Researcher: A lone phenylalanine sits on a strand amid the charged residues of this site on YjcF, a putative N-acetyltransferase from Planctomycetia. The binder is a nanobody, numbered sequentially along its chain.

Target: MEFVTIQWCTPLYQEALDLRHEVLRKPLGISFSPEDLDAEHSDRHFGVTVDGVLVATLSARPLDGGAVKFRQMAVAPEHQNKGIGAFLMRNAEELLGDSGVRSFRLHAREEATGFYEKLGYQNVDAPFVEVGIPHQAMQKHVGA

Starting binder: EVQLVESGGGLVQAGGSLRLSCVASGIDLSMDPMAWYRQPPGNERDWVATIYGTITDYADSVKGRFTVSRDNAKNTLYLQMNSLEPEDTATYYCWDLDRFIWGQGTLVTVSS

Predicted structure:
């Protein structure tokens, strides 16, 4: 498996959008808005390929103060529970850390908090509901 | 610098209403998921309501009584609180869920 960066508005980015739709949006009956897609031109996009096929994707939105918000984590169902999500996260954190990022933030679905805890993330405040789904805000600092 | 400033708190009788405001500077509220949290005296802070785009979500304890809304032209988040009960007494905080930025809070006291 191979960690890759994904350029906005390329064929590989379209594969990432399709994967997000199948994993994150289609089960909820929602679609991307044009405004959401336009906002992603400044985001960093990452993925994992297996035999040239994109099987996982993740985006990072820059925030102030050397922080990023990870968004849109999706792993193809047939590749889940094989460490691909952790591989994607660790490589993305390393790459972003090399460029100066020191704080990683995300909203974990309730059932996924254990995954992020194993990667060193900690809860921030009480759980909340976002787009009808229980979430937990989590963060990780990469110290000096 | 991003700042969130809450206002509109005060003393109100049970059954009454209040509207809280949260004015933001340094960010565009329409772009971020925003929330109201509250901290009852002597208790942990709890989630009240979330707004993201046009989608709103509410804690069961406030559903049907509280309404979160946003005025993008004024960069202001609102919480309309109706049919207030003594257990709604708390300091209310506006929170930017992406940036992990909280306001200083506004105290609501509901007397019986």
């Amino acid at each position: 498996m191979e960690f890759v960066t994904i350029q906005w508005c390329t064929p590989l980015y379209q594969e990432a959008l399709d994967l997000r739709h199948e994993v994150l949006r289609k089960p909820l009956g929602i679609s991307f808005s044009p405004e959401d897609l336009d906002a992603e031109h400044s985001d960093r996009h990452f993925g994992v390929t297996v035999d040239g096929v994109l099987v996982a994707t993740l985006s990072a939105r820059p925030l102030d103060g050397g922080a990023v918000k990870f968004r849109q984590m999706a792993v193809a169902p047939e590749h889940q529970n094989k460490g691909i999500g952790a591989f994607l996260m660790r490589n993305a954190e390393e790459l972003l850390g090399d460029s100066g990022v020191r704080s990683f933030r995300l909203h974990a679905r309730e059932e996924a908090t254990g995954f992020y805890e194993k990667l060193g993330y900690q809860n921030v405040d009480a759980p909340f509901v976002e787009v009808g789904i229980p979430h937990q805000a989590m963060q990780k600092h990469v110290g000096a | 610098e991003v700042q969130l400033v809450e206002s509109g708190g005060g003393l109100v009788q049970a059954g009454g209403s209040l509207r809280l405001s949260c004015v933001a500077s340094g960010i565009d509220l329409s772009m971020d998921p925003m929330a109201w949290y509250r901290q009852p005296p002597g208790n942990e802070r709890d989630w009240v309501a979330t707004i993201y785009g046009t989608i709103t979500d509410y804690a069961d304890s406030v559903k049907g009584r509280f309404t979160v809304s946003r005025d993008n032209a004024k960069n202001t988040l609102y919480l309309q609180m109706n049919s207030l009960e003594p257990e709604d007494t708390a300091t209310y905080y506006c929170w930017d869920l992406d940036r992990f930025i909280w306001g200083q809070g506004t105290l609501v006291t509901v007397s019986s």

Modeller: Every structure and binding outcome here is computed, and none has been measured. Initially, binder W47, T50 and D57 lie along target residues F128 to G132, while the CDR3 loop meets target K69, R105 and H107.

Researcher: If you tried P33L+D57E+L97I in the binder, what would you anticipate?

Modeller: A decline in predicted binding. The nanobody docks differently: E57 loses the hydrogen bonds to the target backbone at V131 and G132 and only grazes Q80 and N81, while I97 lands on target G83. The starting design stays.

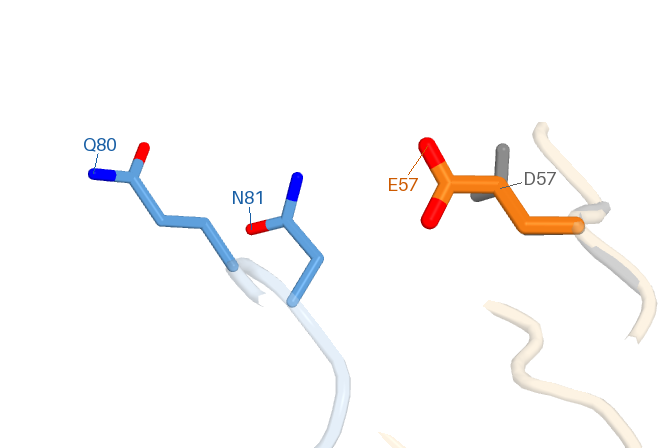
D57E near target Q80 and N81, with the old binder laid onto the new pose, the old side chain gray, the new orange and target residues blue. These views use one predicted model apiece and draw its polar contacts as dashes; some don't hold up in repeat predictions, and the text doesn't count them.

Researcher: Might P33S+L97I+F100L bind more poorly?

Modeller: No, it is predicted to bind better, and becomes the best design so far. In CDR1, S33 hydrogen-bonds to target E130, which proline only brushed. In CDR3, I97 adds packing against target H107, while the smaller L100 keeps target R105 and V124. These gains may outweigh a lost framework salt bridge to target D125, though no edit is isolated.

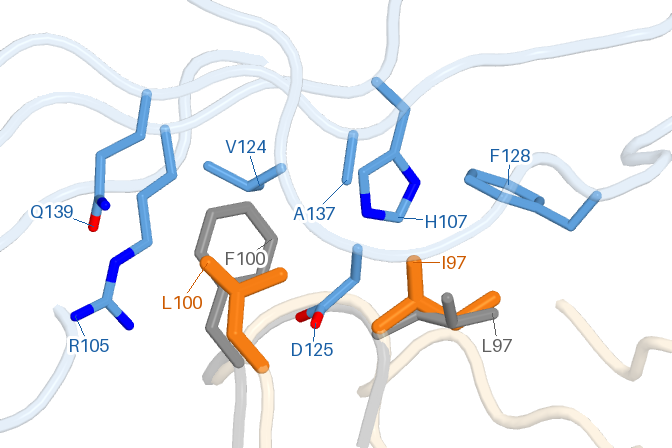
F100L and L97I with target R105, H107, V124 and F128.

Researcher: I need to at least match that design. Does Y52R+I55R clear the bar?

Modeller: No, it is predicted to fall short. In CDR2, R55 still rests against target V131, but R52 trades a hydrogen bond to target R71 for a positive charge near R25, K69 and R71. Repulsion is the likely cost.

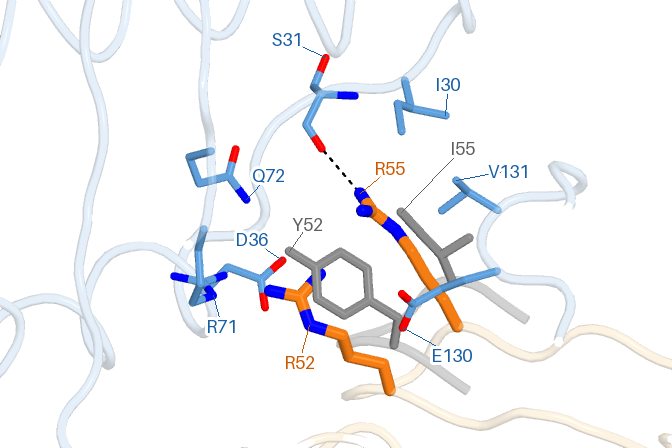
Y52R and I55R with target R71, E130 and V131.

Researcher: Can you tell me whether M31D+I97L+L100F damages the interface?

Modeller: Yes, predicted binding suffers greatly. In CDR1, D31 loses methionine's packing on target A39 and its backbone hydrogen bond to R61. The two reversions give up packing on target H107 and regain A137 and Q139, apparently too little compensation.

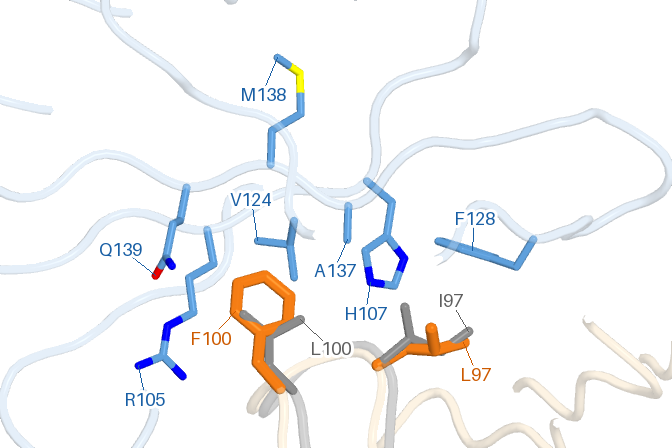
L100F and I97L with target R105, H107, A137 and Q139.

Researcher: What would you anticipate from L29I+S33T+R99Y?

Modeller: Essentially no predicted change, so it is not carried forward. Binder position 29 has no stable contact either way, and T33 keeps a hydroxyl for target E130. Y99 replaces a salt bridge to target D64 with a hydrogen bond to its backbone.

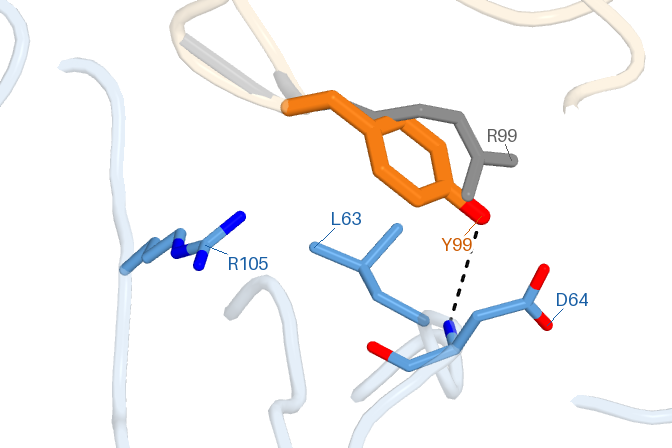
R99Y with target L63, D64 and R105.

Researcher: Might S33F+D57L+L100V bind more poorly?

Modeller: Yes, far poorer binding is expected. No reliable pose emerges, so I can only infer why: phenylalanine lacks serine's hydroxyl for target E130, and leucine cannot replace aspartate's hydrogen bonds to the target backbone.

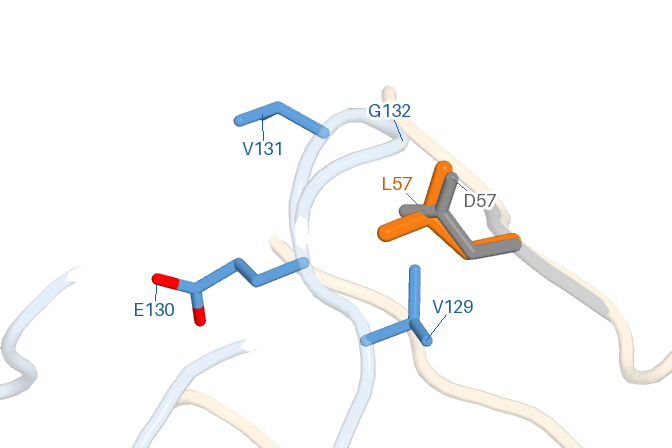
D57L beside target V129 to G132, with the variant laid onto the earlier pose.

Researcher: Does I55V+I97F at least match the best design so far?

Modeller: No, it is predicted to fall far short, with no convincing placement. Binder I55 rested on target V131, and I97 against H107 and F128. A phenyl ring may be too bulky at 97, but the edits cannot be separated.

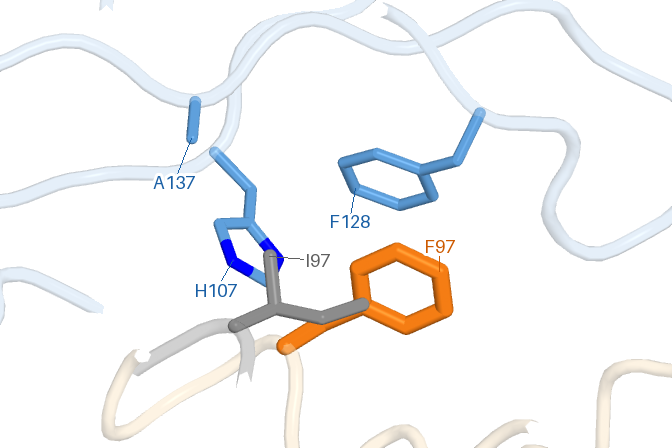
I97F with target H107, F128 and A137.

Researcher: Does S33M+D57L+L100R damage the interface?

Modeller: Yes, modelled binding suffers severely, and the docking is uncertain. Binder positions 33 and 57 again lose their hydrogen-bonding groups, and R100 would plausibly bring a positive charge beside target R105.

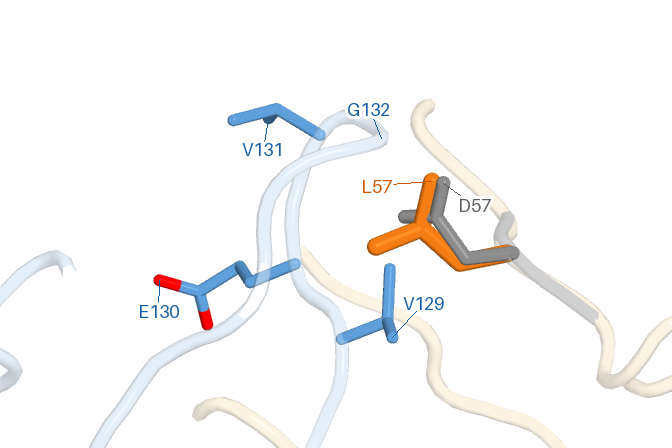
D57L overlaid on the earlier pose, with target V129, E130, V131 and G132.

Researcher: If you tried M31L+R99Q, what would you expect?

Modeller: A predicted improvement, and both edits carry forward. L31 still touches target A39 but loses the backbone bond to R61. Q99 keeps target L63 and R105 but loses the D64 salt bridge. Binder D98 gains a backbone hydrogen bond to target R105, yet the contacts do not clearly explain the improvement.

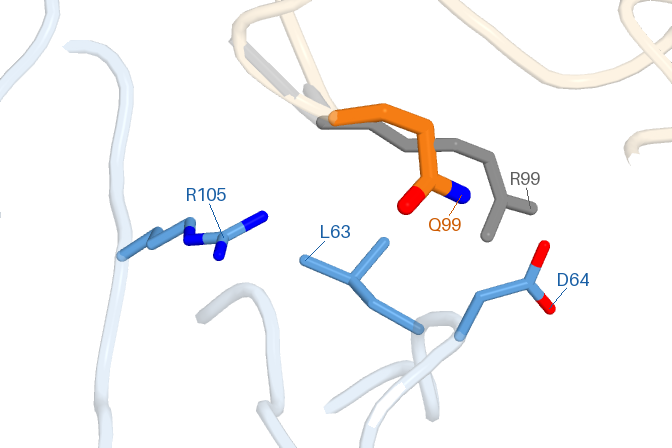
R99Q with target L63, D64 and R105.

Researcher: Might Y52E+I55L+Q99E weaken binding?

Modeller: No, it is expected to bind better, and becomes the best design so far. E52 forms a salt bridge with target R71 and E99 with R105, while binder S33 gains a hydrogen bond to target K69. Complementing these basic residues probably outweighs L55's looser contact with target V131 and E99's closeness to the acidic target D64.

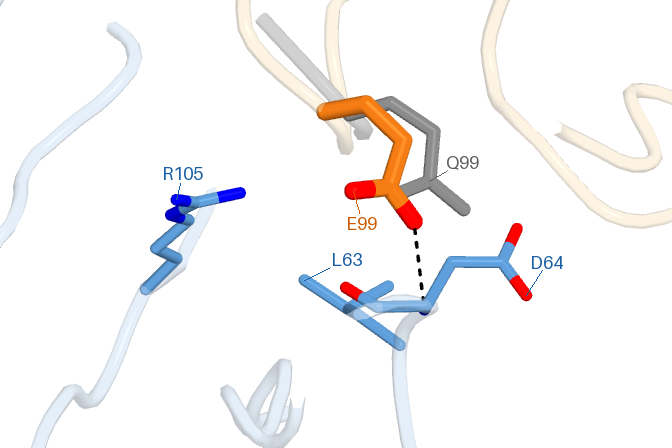
Q99E with target L63, D64 and R105.

Researcher: Does D57T+I97T+E99Y clear that new bar?

Modeller: No, it falls far short in the prediction. T57 touches only target V131 and loses both hydrogen bonds to the backbone. T97 loses packing on target H107, and Y99 the salt bridge to target R105. Several anchors seem to weaken together.

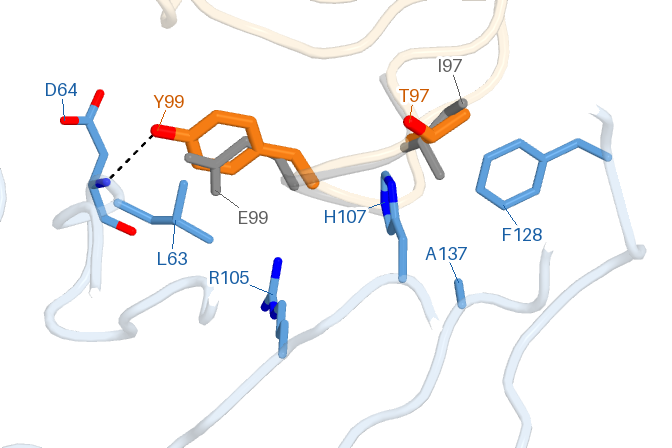
E99Y and I97T with target D64, R105, H107 and F128.

Researcher: Can you tell whether L31N+E52Y+D57T harms the interface?

Modeller: Yes, predicted binding suffers greatly, leaving no dependable pose. L31 lay against target R61, and tyrosine cannot keep E52's salt bridge to target R71. Earlier designs docked with Y52, however, so the other edits probably contribute.

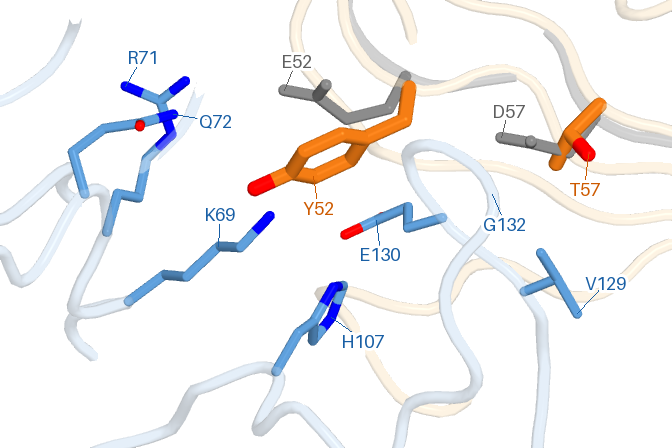
D57T and E52Y laid onto the earlier pose, with target R71, V129, E130 and G132.

Researcher: What outcome would you anticipate for G53R+L55G+D57W?

Modeller: A steep predicted decline. In CDR2, R53 reaches target E35 and A39, but G55 makes no lasting contact. W57 covers target V129 to G132 without aspartate's hydrogen bonds, and binder E52 loses its bridge to target R71. Packing seems a poor substitute for those polar contacts.

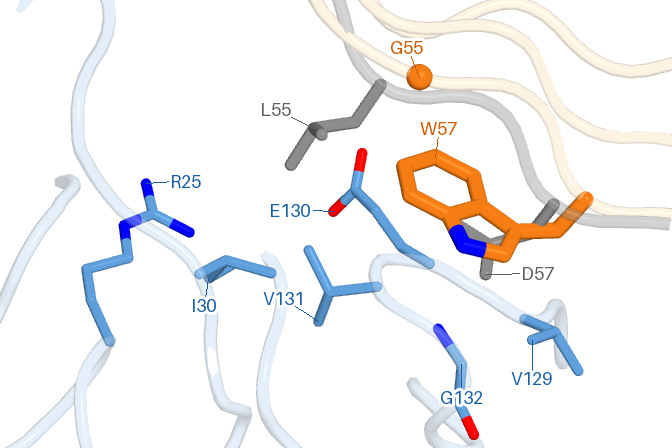
D57W and L55G with target R25, I30 and V129 to G132.

Researcher: Might G53A+E99L bind more poorly?

Modeller: Yes, poorer binding is expected. L99 lies against target L63 but cannot form a salt bridge with R105. A53, like glycine, only skims target D36, while neighbouring binder T54 loses its hydrogen bonds to target S33 and D36. Either loss could matter.

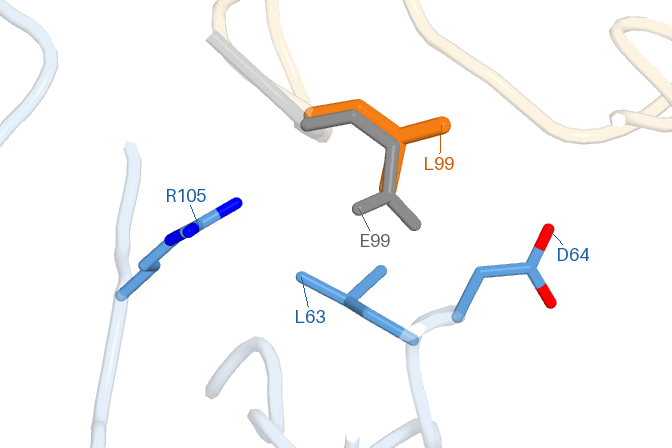
E99L with target L63, D64 and R105.

Researcher: Is S33R+I97H+D98Y at least as good as the best design so far?

Modeller: No, it is predicted to fall far short, without a trustworthy pose. Tyrosine removes the charge that paired binder D98 with target K69, and R33 may crowd and repel that same lysine. Histidine also replaces the isoleucine that fitted against target H107 and F128.

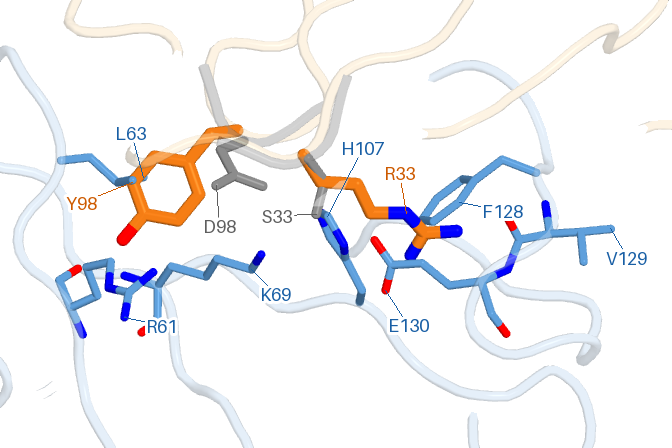
S33R and D98Y laid onto the earlier pose, with target K69, H107 and E130.

Researcher: Does E52Y+D98L damage the interface?

Modeller: Yes, computed binding suffers badly, and the nanobody finds no settled position. Both edits remove carboxylates, the partners of target R71 and K69, which suggests this basic patch needs acidic neighbours.

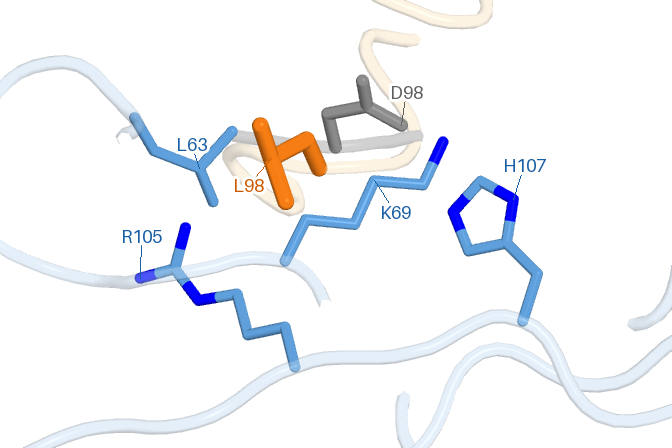
D98L laid onto the earlier pose, with target K69, R105 and H107.

Researcher: Which design is best overall?

Modeller: The one carrying M31L+P33S+Y52E+I55L+L97I+R99E+F100L. It is predicted to bind far better than the start, with a confidently modelled interface.

Final binder: EVQLVESGGGLVQAGGSLRLSCVASGIDLSLDSMAWYRQPPGNERDWVATIEGTLTDYADSVKGRFTVSRDNAKNTLYLQMNSLEPEDTATYYCWDIDELIWGQGTLVTVSS

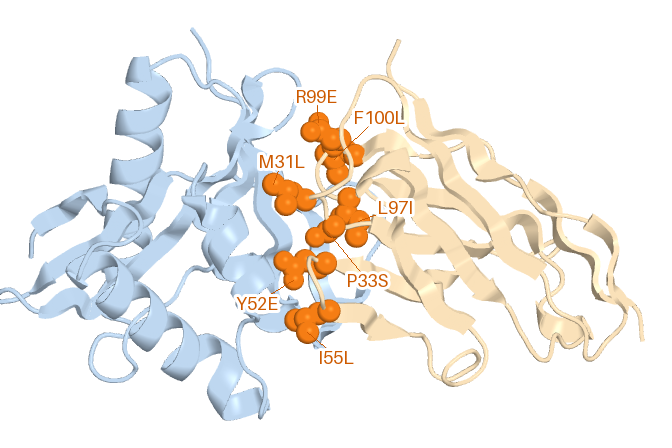
The whole final complex, with the target pale blue, the binder pale orange and side chains that differ from the start as orange spheres.

Researcher: What does this target want from a binder?

Modeller: The edits came in groups, so single-position preferences are inferences. The predictions favor acidic side chains at binder 52, 98 and 99, facing target R71, K69 and R105. They also favor aspartate at 57 for the target backbone at V131 and G132; every candidate replacing it fares worse.

Binder 33 seems to suit a small hydroxyl side chain for target E130, and 97 an isoleucine against target H107 and F128. Leucines fit at binder 31 and 100, while binder Y37, W47, W95 and W102 cover target D125 to V129. The predictions argue against positive charge facing the basic patch, bulky residues at 33 or 97, and trading the anchoring carboxylates for hydrophobic side chains.